A phenylalanine on a helix marked the site where a nanobody was modelled against its target, a DUF4783 domain-containing protein from Pseudomonas. All structures and outcomes here came from prediction rather than measurement, and real binding may differ.

Target sequence: MNKILLVIGMLFSLCATGSEQYDGIPDKFMGLVEKGDHISAVDLIFGGAKGPEKIDAETKFVKEQLLGVLGNFGKYYFHEKISEEKVGSRYARLTYIIGYKEKPLFISFVLYKNEKTWRVRSYTTNSNYKALVKSNNETL

Starting nanobody: QVQLQESGGGLVQAGGSLRLSCAASGNISGINSYGWYRQAPGKEREFVAGIIGSKTAYADSVKGRFTISRDNAKNTVYLQMNSLKPEDTAVYYCAAYDNVLGVNYWGQGTQVTVSS

Co-folded model of the target and the binder:
């Protein structure tokens, strides 16, 4: 009786622990893209709920660029983490495939942990995986 | 792929003007936005101006002095730089963004030097 409950509890804990890596940033982003909430997904990358209300012109411009990509690819079908490159315990590059009807979008996040929290330091997109990998090797 | 060719850099006195050009060639059908960035010696690259469709954006340090524009027939983007200051001295880079492929392209840069 208690044996089944312990196994379920342990499996749930492992799944929760896995989904909370990097403060859950990649999983939250993908969940928002799945819902079609591209504005919130993009805001997550730029920390849109944090700090002063002033948004510099670059942030606005880059947000509009990424919104355009996500909107242009259409309806989400699936996503998958395809690689994870760690540099010590506070820096990582995670690469995902996002599947759409006609083509995939590959996105890489560079994540950095300061004292307590993870943040997106940069991202890269491409619909061509080989080109994304080449770009990642030039910027990590 | 896409090639970006900047031109129009050079030496100019403070208060003067320059016009930068960036010609895009290659597989450009997916390009929907352009930007100008600059990098001064010992500093990080910073955003100067951008254009997506008819919408423009400018860094505060150049607003009112610089104008970005595009000529779709020539596949060229321009940066008109007026009232130049010594602090505008930098290498200026053109960037293009393809929202069909989800990728950025960069030019080689052009030097702008503003003497006092």
């Amino acid at each position: 009786m208690n044996k089944i409950l312990l196994v379920i509890g342990m499996l749930f804990s492992l799944c929760a622990t896995g989904s909370e890596q990097y403060d859950g940033i990649p999983d939250k982003f993908m969940g928002l893209v799945e819902k079609g909430d591209h504005i919130s997904a993009v805001d997550l990358i730029f920390g849109g709920a944090k700090g002063p209300e002033k948004i510099d012109a670059e942030t606005k411009f880059v947000k509009e660029q990424l919104l355009g990509v996500l909107g242009n690819f259409g309806k989400y079908y699936f996503h998958e983490k395809i690689s994870e490159e760690k540099v010590g315990s506070r820096y990582a590059r995670l690469t995902y495939i996002i599947g759409y009807k006609e083509k995939p979008l590959f996105i890489s996040f560079v994540l950095y942990k300061n004292e307590k929290t993870w943040r997106v330091r940069s991202y890269t997109t491409n619909s061509n995986y080989k080109a994304l990998v080449k770009s990642n090797n030039e910027t990590l | 792929q896409v090639q970006l060719q900047e031109s129009g850099g050079g030496l100019v006195q403070a208060g003067g003007s320059l016009r930068l050009s960036c010609a895009a060639s290659g597989n450009i059908s997916g390009i929907n936005s352009y930007g100008w960035y600059r990098q001064a010696p010992g500093k990080e690259r910073e955003f100067v101006a951008g254009i997506i469709g008819s919408k423009t954006a400018y860094a505060d340090s150049v607003k009112g002095r610089f104008t970005i524009s595009r000529d779709n027939a020539k596949n060229t983007v321009y940066l008109q730089m007026n009232s130049l200051k010594p602090e505008d001295t930098a290498v200026y880079y053109c960037a293009a963004y393809d929202n069909v492929l989800g990728v950025n392209y960069w030019g080689q840069g052009t030097q702008v030097t503003v003497s006092s």

Numbering is sequential along each chain, not by an antibody scheme, and residues are the nanobody's unless assigned to the target. Initially, framework Phe47, CDR1 Ser33 and CDR2 Ile52 gathered around that phenylalanine, target Phe61, while CDR3 ran alongside target Thr125 to Ser127. Each round mutated the best design so far, called the template, which was replaced only when predicted affinity increased.

## Round 1

Ser33 was mutated to Asp, Gly102 to Arg and Val103 to Pro. Ser33 had touched target Phe61 and hydrogen-bonded to target Gln65. The Gly102 backbone had bonded to target Thr125 and Asn126, and Val103 had rested on the latter.

Predicted affinity decreased, and the variant could not be placed reliably. Arginine and proline may have disturbed the backbone pairing, or aspartate may have fitted poorly beside an aromatic ring.

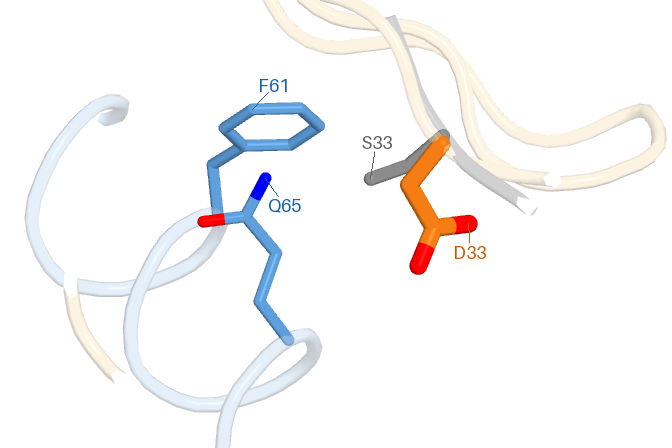
Ser33 to Asp is overlaid on the earlier pose near target Phe61 and Gln65, with the old side chain gray, the new one orange and target residues blue. Dashes in these pictures mark polar contacts in a single prediction; some don't hold up in repeat predictions, and the text doesn't count them.

## Round 2

Val103, which lay against target Asn126, was mutated to Lys. Predicted affinity was essentially unchanged. Lysine only grazed target Thr125 and Asn126, suggesting that the valine contact contributed little.

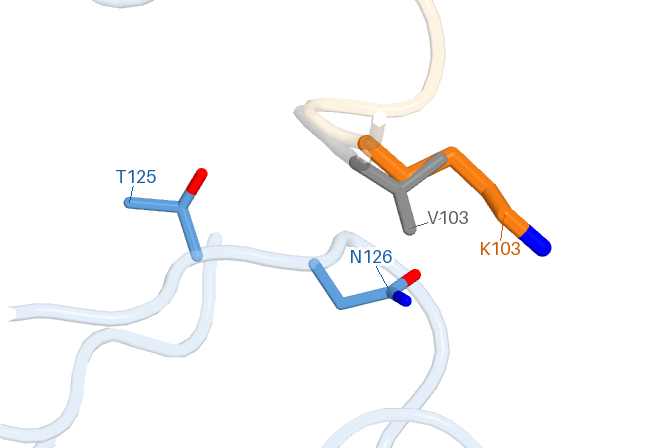
Val103 to Lys is shown with target Thr125 and Asn126.

## Round 3

The mutations were Ile52 to Asp, Tyr58 to Leu and Leu101 to Phe. Ile52 had packed against target Phe61 and Glu64, Tyr58 had brushed target Ala57, and Leu101 had paired its backbone with that of target Ser127.

Predicted affinity held steady. Leu58 remained peripheral and Phe101 kept the pairing, but Asp52 brought a like charge close to target Glu64. Elsewhere, Asn32 gained a hydrogen bond to target Gln65, and Tyr97 traded target Val69 for target Phe61. These adjustments may have offset the repulsion.

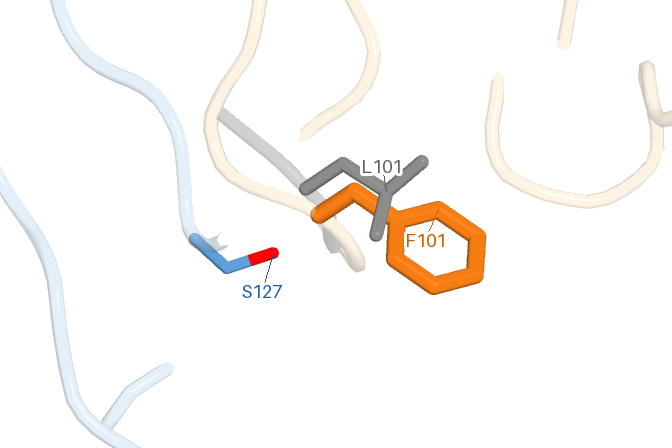
Leu101 to Phe is shown with target Ser127.

## Round 4

Ser33, the partner of target Phe61 and Gln65, was mutated to Ile, and Val103, against target Asn126, to Thr. A decrease in predicted affinity followed, with no dependable pose. Isoleucine is bulkier than serine and lacks its hydroxyl, a plausible cause, although the two mutations were not separated.

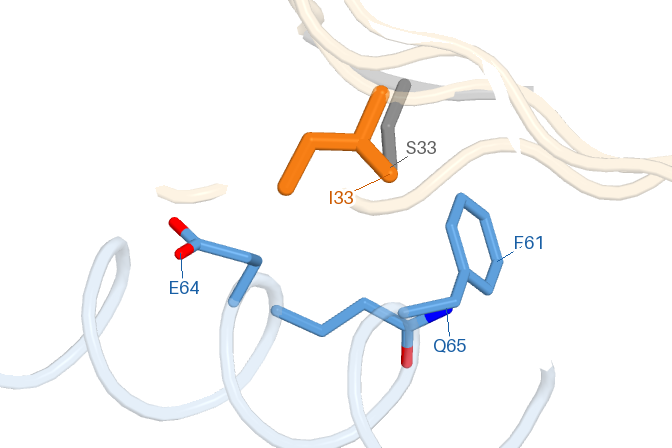
Ser33 to Ile is shown with target Phe61, Glu64 and Gln65.

## Round 5

This round combined Tyr34 to Gly, Gly50 to Phe and Lys55 to Arg. Tyr34 and Gly50 had lightly touched target Phe61, and Lys55 had formed a salt bridge with target Glu64.

Predicted affinity decreased sharply, and the binding arrangement became uncertain. A ring at position 50 may have crowded target Phe61, while removing the tyrosine side chain could have loosened the nanobody's own structure.

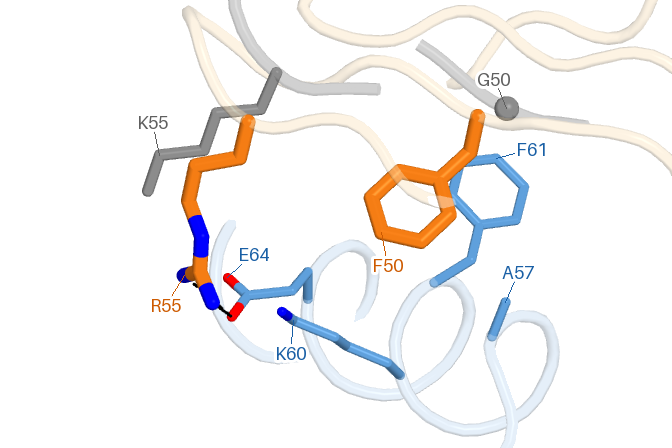
Gly50 to Phe and Lys55 to Arg are shown with target Ala57, Lys60, Phe61 and Glu64.

## Round 6

Ile52 was mutated to Leu, Lys55 to Ala and Val103 to Lys. Ile52 had contacted target Phe61 and Glu64, Lys55 had paired with that glutamate, and Val103 had met target Asn126.

The decrease in predicted affinity was large, and no reliable complex emerged. Since Lys103 alone had been tolerated, the likelier causes were removal of the salt bridge, altered branching at position 52, or both.

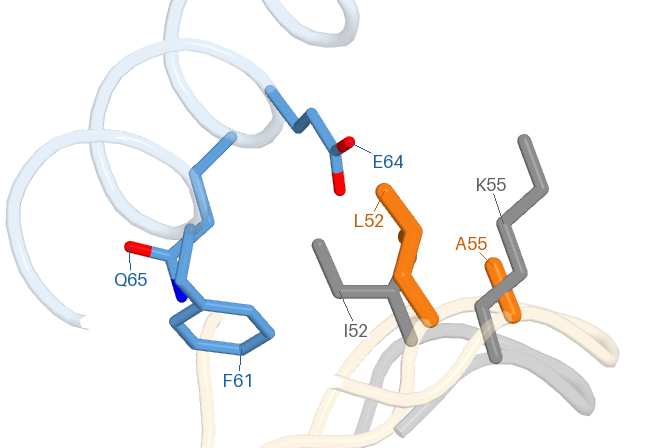
Ile52 to Leu and Lys55 to Ala are shown with target Phe61, Glu64 and Gln65.

## Round 7

Ala59, in marginal contact with target Ala57, was mutated to Trp. Predicted affinity stayed level. The indole reached target Asp56, but a charged residue at the rim probably offered little hydrophobic surface to bury.

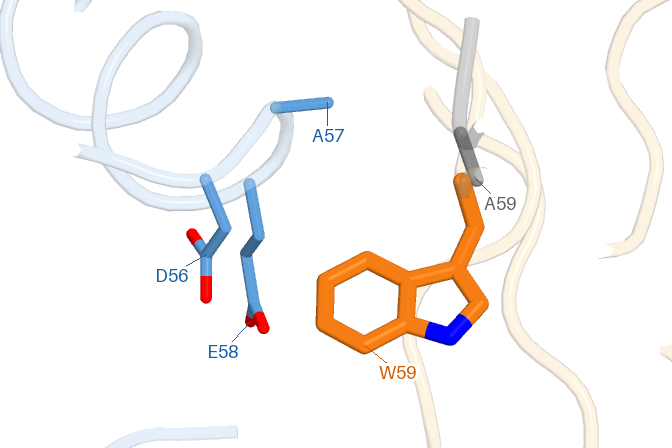
Ala59 to Trp is shown with target Asp56, Ala57 and Glu58.

## Round 8

Tyr58, which scarcely reached target Ala57, was mutated to Phe. Predicted affinity hardly moved. The contact stayed faint, so the hydroxyl appeared dispensable.

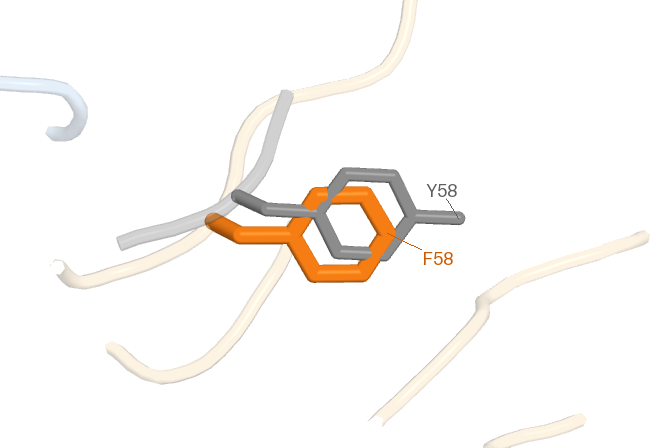
Tyr58 to Phe is shown, with no target residue close enough to draw.

## Round 9

Gly50, just within reach of target Phe61, was mutated to Asp. Predicted affinity decreased steeply, leaving no trustworthy pose. This single mutation suggested that the space beside target Phe61 could not accept added bulk or a buried charge. Crowding would also fit the result with Phe50 in round 5.

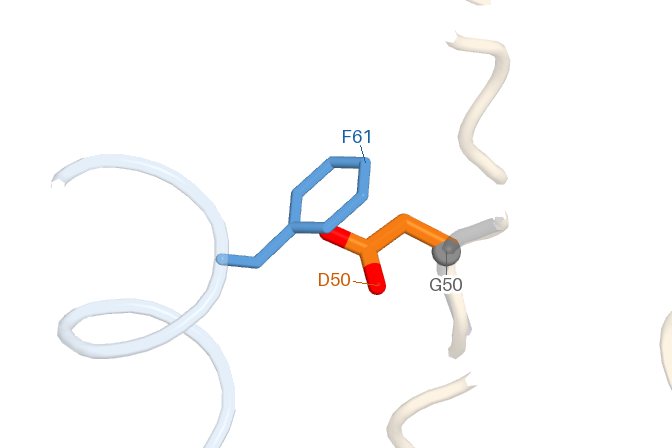
Gly50 to Asp is overlaid on the earlier pose beside target Phe61.

## Round 10

Val100 and Leu101, whose backbones bonded to target Lys103 and Ser127 respectively, were both mutated to Phe. Predicted affinity remained similar. Both bonds persisted, and Phe100 also leaned on target Lys103. The backbone seemed to matter more here than the size of a hydrophobic side chain.

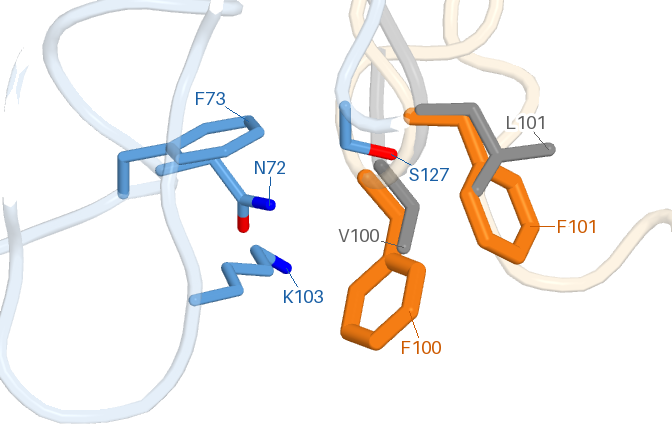
Val100 to Phe and Leu101 to Phe are shown with target Asn72, Phe73, Lys103 and Ser127.

## Round 11

Asn99 was mutated to Phe and Val103 to Gln. Asn99 had touched target Val69 and made a backbone hydrogen bond to target Asn72, while Val103 had rested on target Asn126.

Predicted affinity increased, and both mutations entered the template. Phe99 lay across target Gln65, Gly68 and Val69, where the glycine probably left room for a flat ring on the helix. Gln103 kept the contact with target Asn126 and added a hydrogen bond that a valine side chain cannot make. Either mutation, or both, could explain the gain.

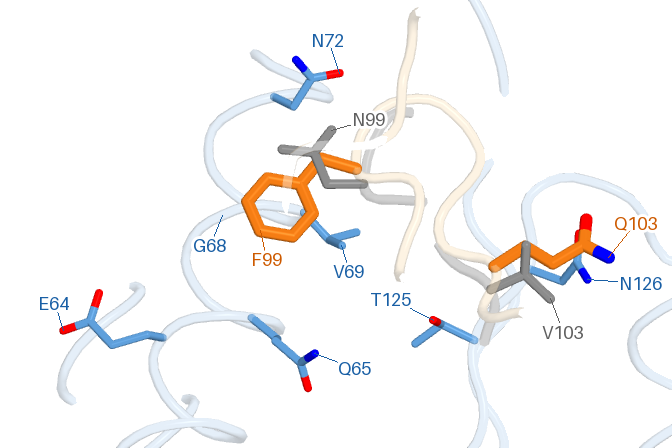
Asn99 to Phe and Val103 to Gln are shown with target Gln65, Gly68, Val69, Asn72 and Asn126.

## Round 12

Tyr58, still skimming target Ala57, was mutated to Phe in the new template. There was no appreciable change in predicted affinity. Phe58 made the same slight contact, consistent with a peripheral position.

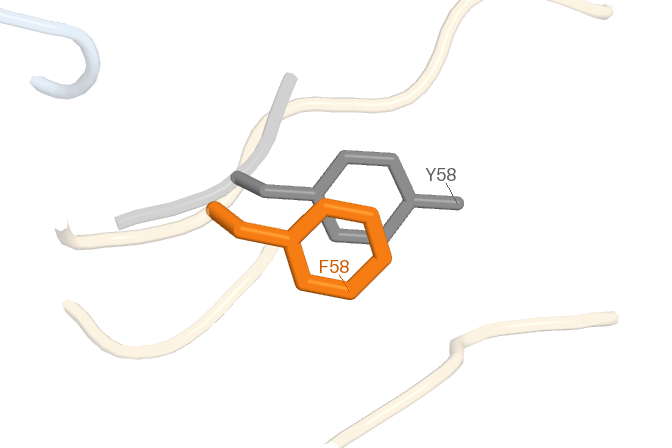
Tyr58 to Phe appears without target residues, none being near enough to draw.

## Round 13

Gly102, whose backbone bonded to target Thr125 and Asn126, was mutated to Ala. This increased predicted affinity and was carried forward. Ala102 nestled against target Val69, Phe73, Thr125 and Asn126, keeping the bond to the threonine although the one to the asparagine was no longer seen. Its methyl group probably filled a small hydrophobic hollow between the target's helix and strand.

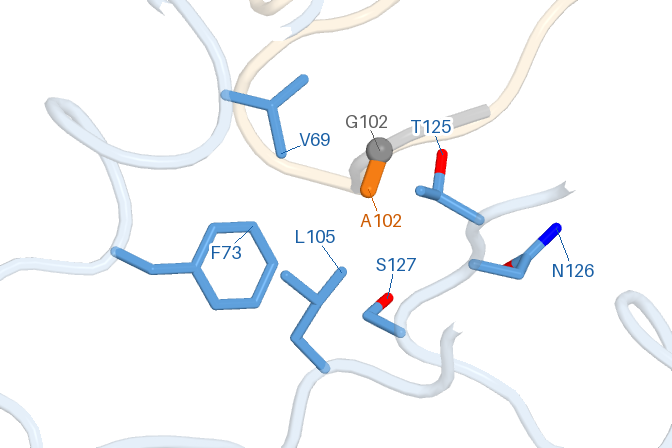
Gly102 to Ala is shown with target Val69, Phe73, Leu105, Thr125, Asn126 and Ser127.

## Round 14

Leu101, held to target Ser127 through its backbone, was mutated to Tyr. Predicted affinity was much as before. The backbone bonds survived, as expected of interactions that need no particular side chain. A contact between nanobody Ala57 and target Phe61, gained in round 13, disappeared without evident cost.

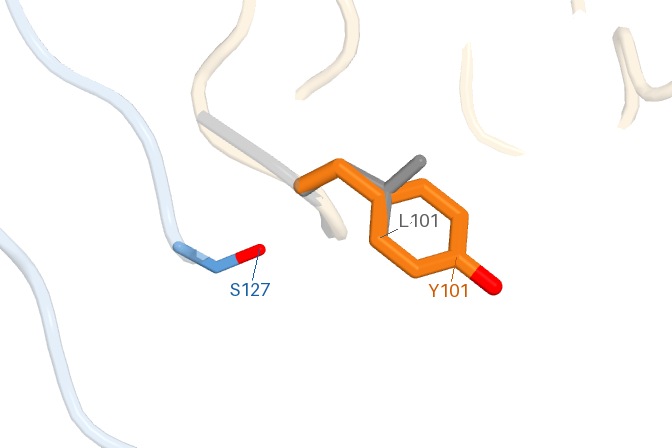
Leu101 to Tyr is shown with target Ser127.

## Round 15

The mutations were Tyr97 to Phe, Val100 to Asp and Asn104 to Asp. Tyr97 had lain against target Gln65 and Val69 and hydrogen-bonded to target Thr125. Val100 had a backbone bond to target Lys103, and Asn104 had no consistent target contact.

An increase in predicted affinity brought all three into the template. Phe97 kept the packing without the hydrogen bond. Asp100 retained the backbone bond and gained a hydrogen bond to target Asn72, and its charge may have suited nearby target Lys103. Asp104 still lacked a steady partner. The individual contributions remained unresolved.

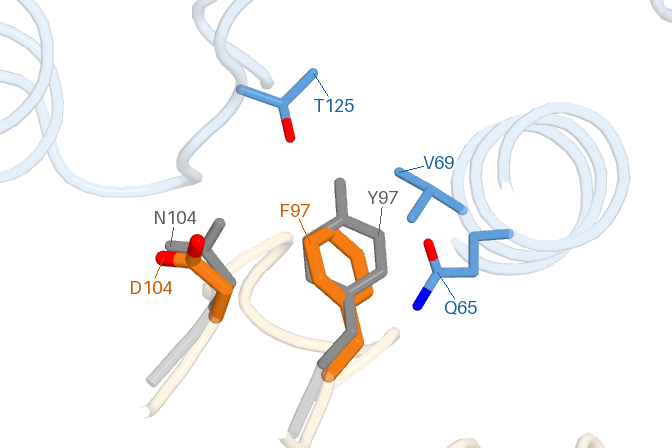
Tyr97 to Phe and Asn104 to Asp are shown with target Gln65, Val69 and Thr125.

## Round 16

Gly50 was mutated to Phe, Ala102 to Gly and Gln103 to His. Gly50 had bordered target Phe61, Ala102 had sat among target Val69, Phe73, Thr125 and Asn126, and Gln103 had bonded to that asparagine.

Predicted affinity decreased greatly, and the nanobody's placement was uncertain. Crowding at position 50 was again a likely cause, perhaps compounded by losing the alanine methyl and the glutamine amide.

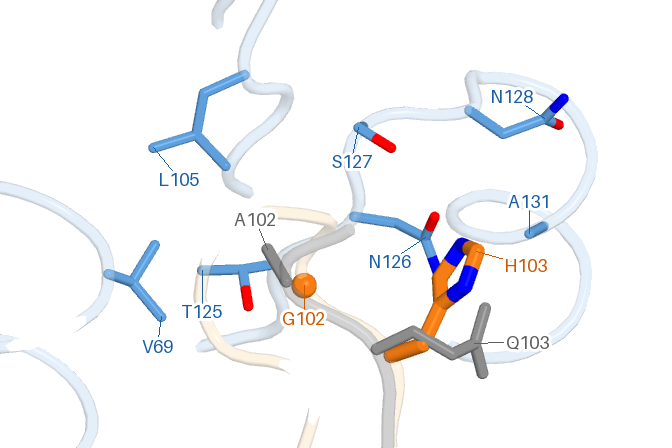
Ala102 to Gly and Gln103 to His are overlaid on the earlier pose near target Val69, Leu105, Thr125 and Asn126.

## Round 17

This round combined Tyr34 to His, Ala59 to Thr and Leu101 to Tyr. The first two had grazed target Phe61 and Ala57 respectively, and Leu101 had backbone bonds to target Ser127.

Predicted affinity was about the same. The contacts were also preserved, suggesting that none of these side chains bore much of the interface.

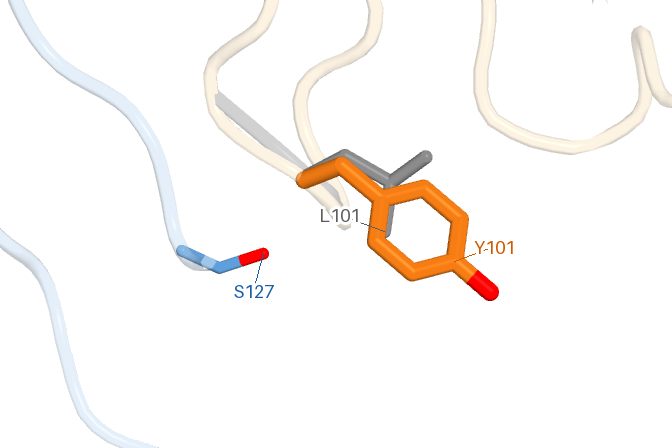
Leu101 to Tyr is shown beside target Ser127.

## Round 18

Ser33, hydrogen-bonded to target Gln65, was mutated to Leu, and Asp100, bonded to target Asn72 and Lys103, to Val.

A large decrease in predicted affinity resulted. Leu33 pressed against target Phe61 and Gln65 without the hydrogen bond, and Val100 kept only the backbone bond to target Lys103. Ile52 also lost contact with target Gln65, as did Phe99 with target Val69. The lost polar bonds may have mattered, and leucine's bulk may have nudged the nanobody away from the helix.

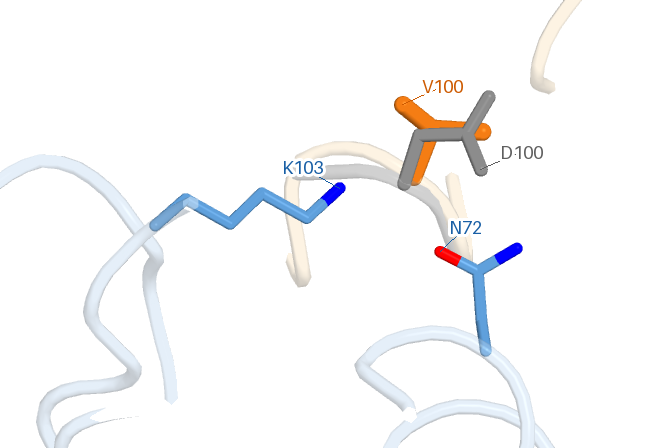
Asp100 to Val is shown with target Asn72 and Lys103.

## The resulting design

The best design overall was the template from round 15: QVQLQESGGGLVQAGGSLRLSCAASGNISGINSYGWYRQAPGKEREFVAGIIGSKTAYADSVKGRFTISRDNAKNTVYLQMNSLKPEDTAVYYCAAFDFDLAQDYWGQGTQVTVSS

It carried Tyr97 to Phe, Asn99 to Phe, Val100 to Asp, Gly102 to Ala, Val103 to Gln and Asn104 to Asp, all in CDR3. Its predicted affinity was far above that of the start, and its interface was modelled with confidence.

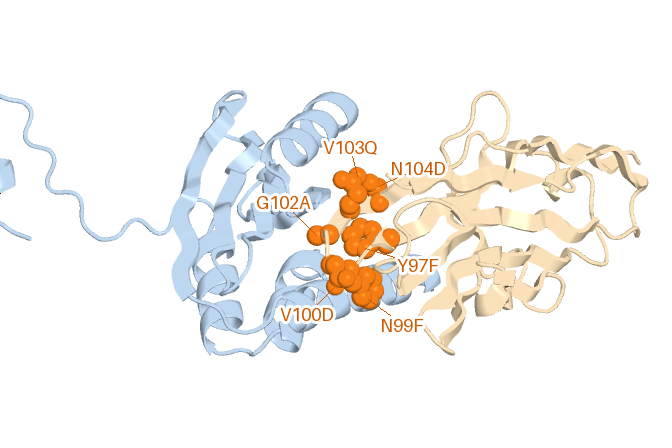
The final complex is shown with the target pale blue, the nanobody pale orange and the side chains that differ from the start as orange spheres.

Around target Phe61, the predictions favored keeping the original close fit: small, polar Ser33 bonded to target Gln65, Gly50 leaving space, hydrophobic Ile52, and positive Lys55 opposite target Glu64. Phe47 also covered this patch but was never varied, and position 52 tolerated Asp in one combination.

In CDR3, they favored a backbone paired with target Ser127, aromatic rings at 97 and 99 against the helix, Asp100 toward target Asn72, a methyl group at 102 beside target Val69 and Phe73, and Gln103 bonded to target Asn126. Of the gains, only that from Ala102 was isolated. The substitutions tried at 58, 59 and 101 made little difference.

The predictions argued most clearly against adding a bulky or charged side chain at 50. They also disfavored replacing Ser33 or Lys55, although that evidence came only from combined mutations.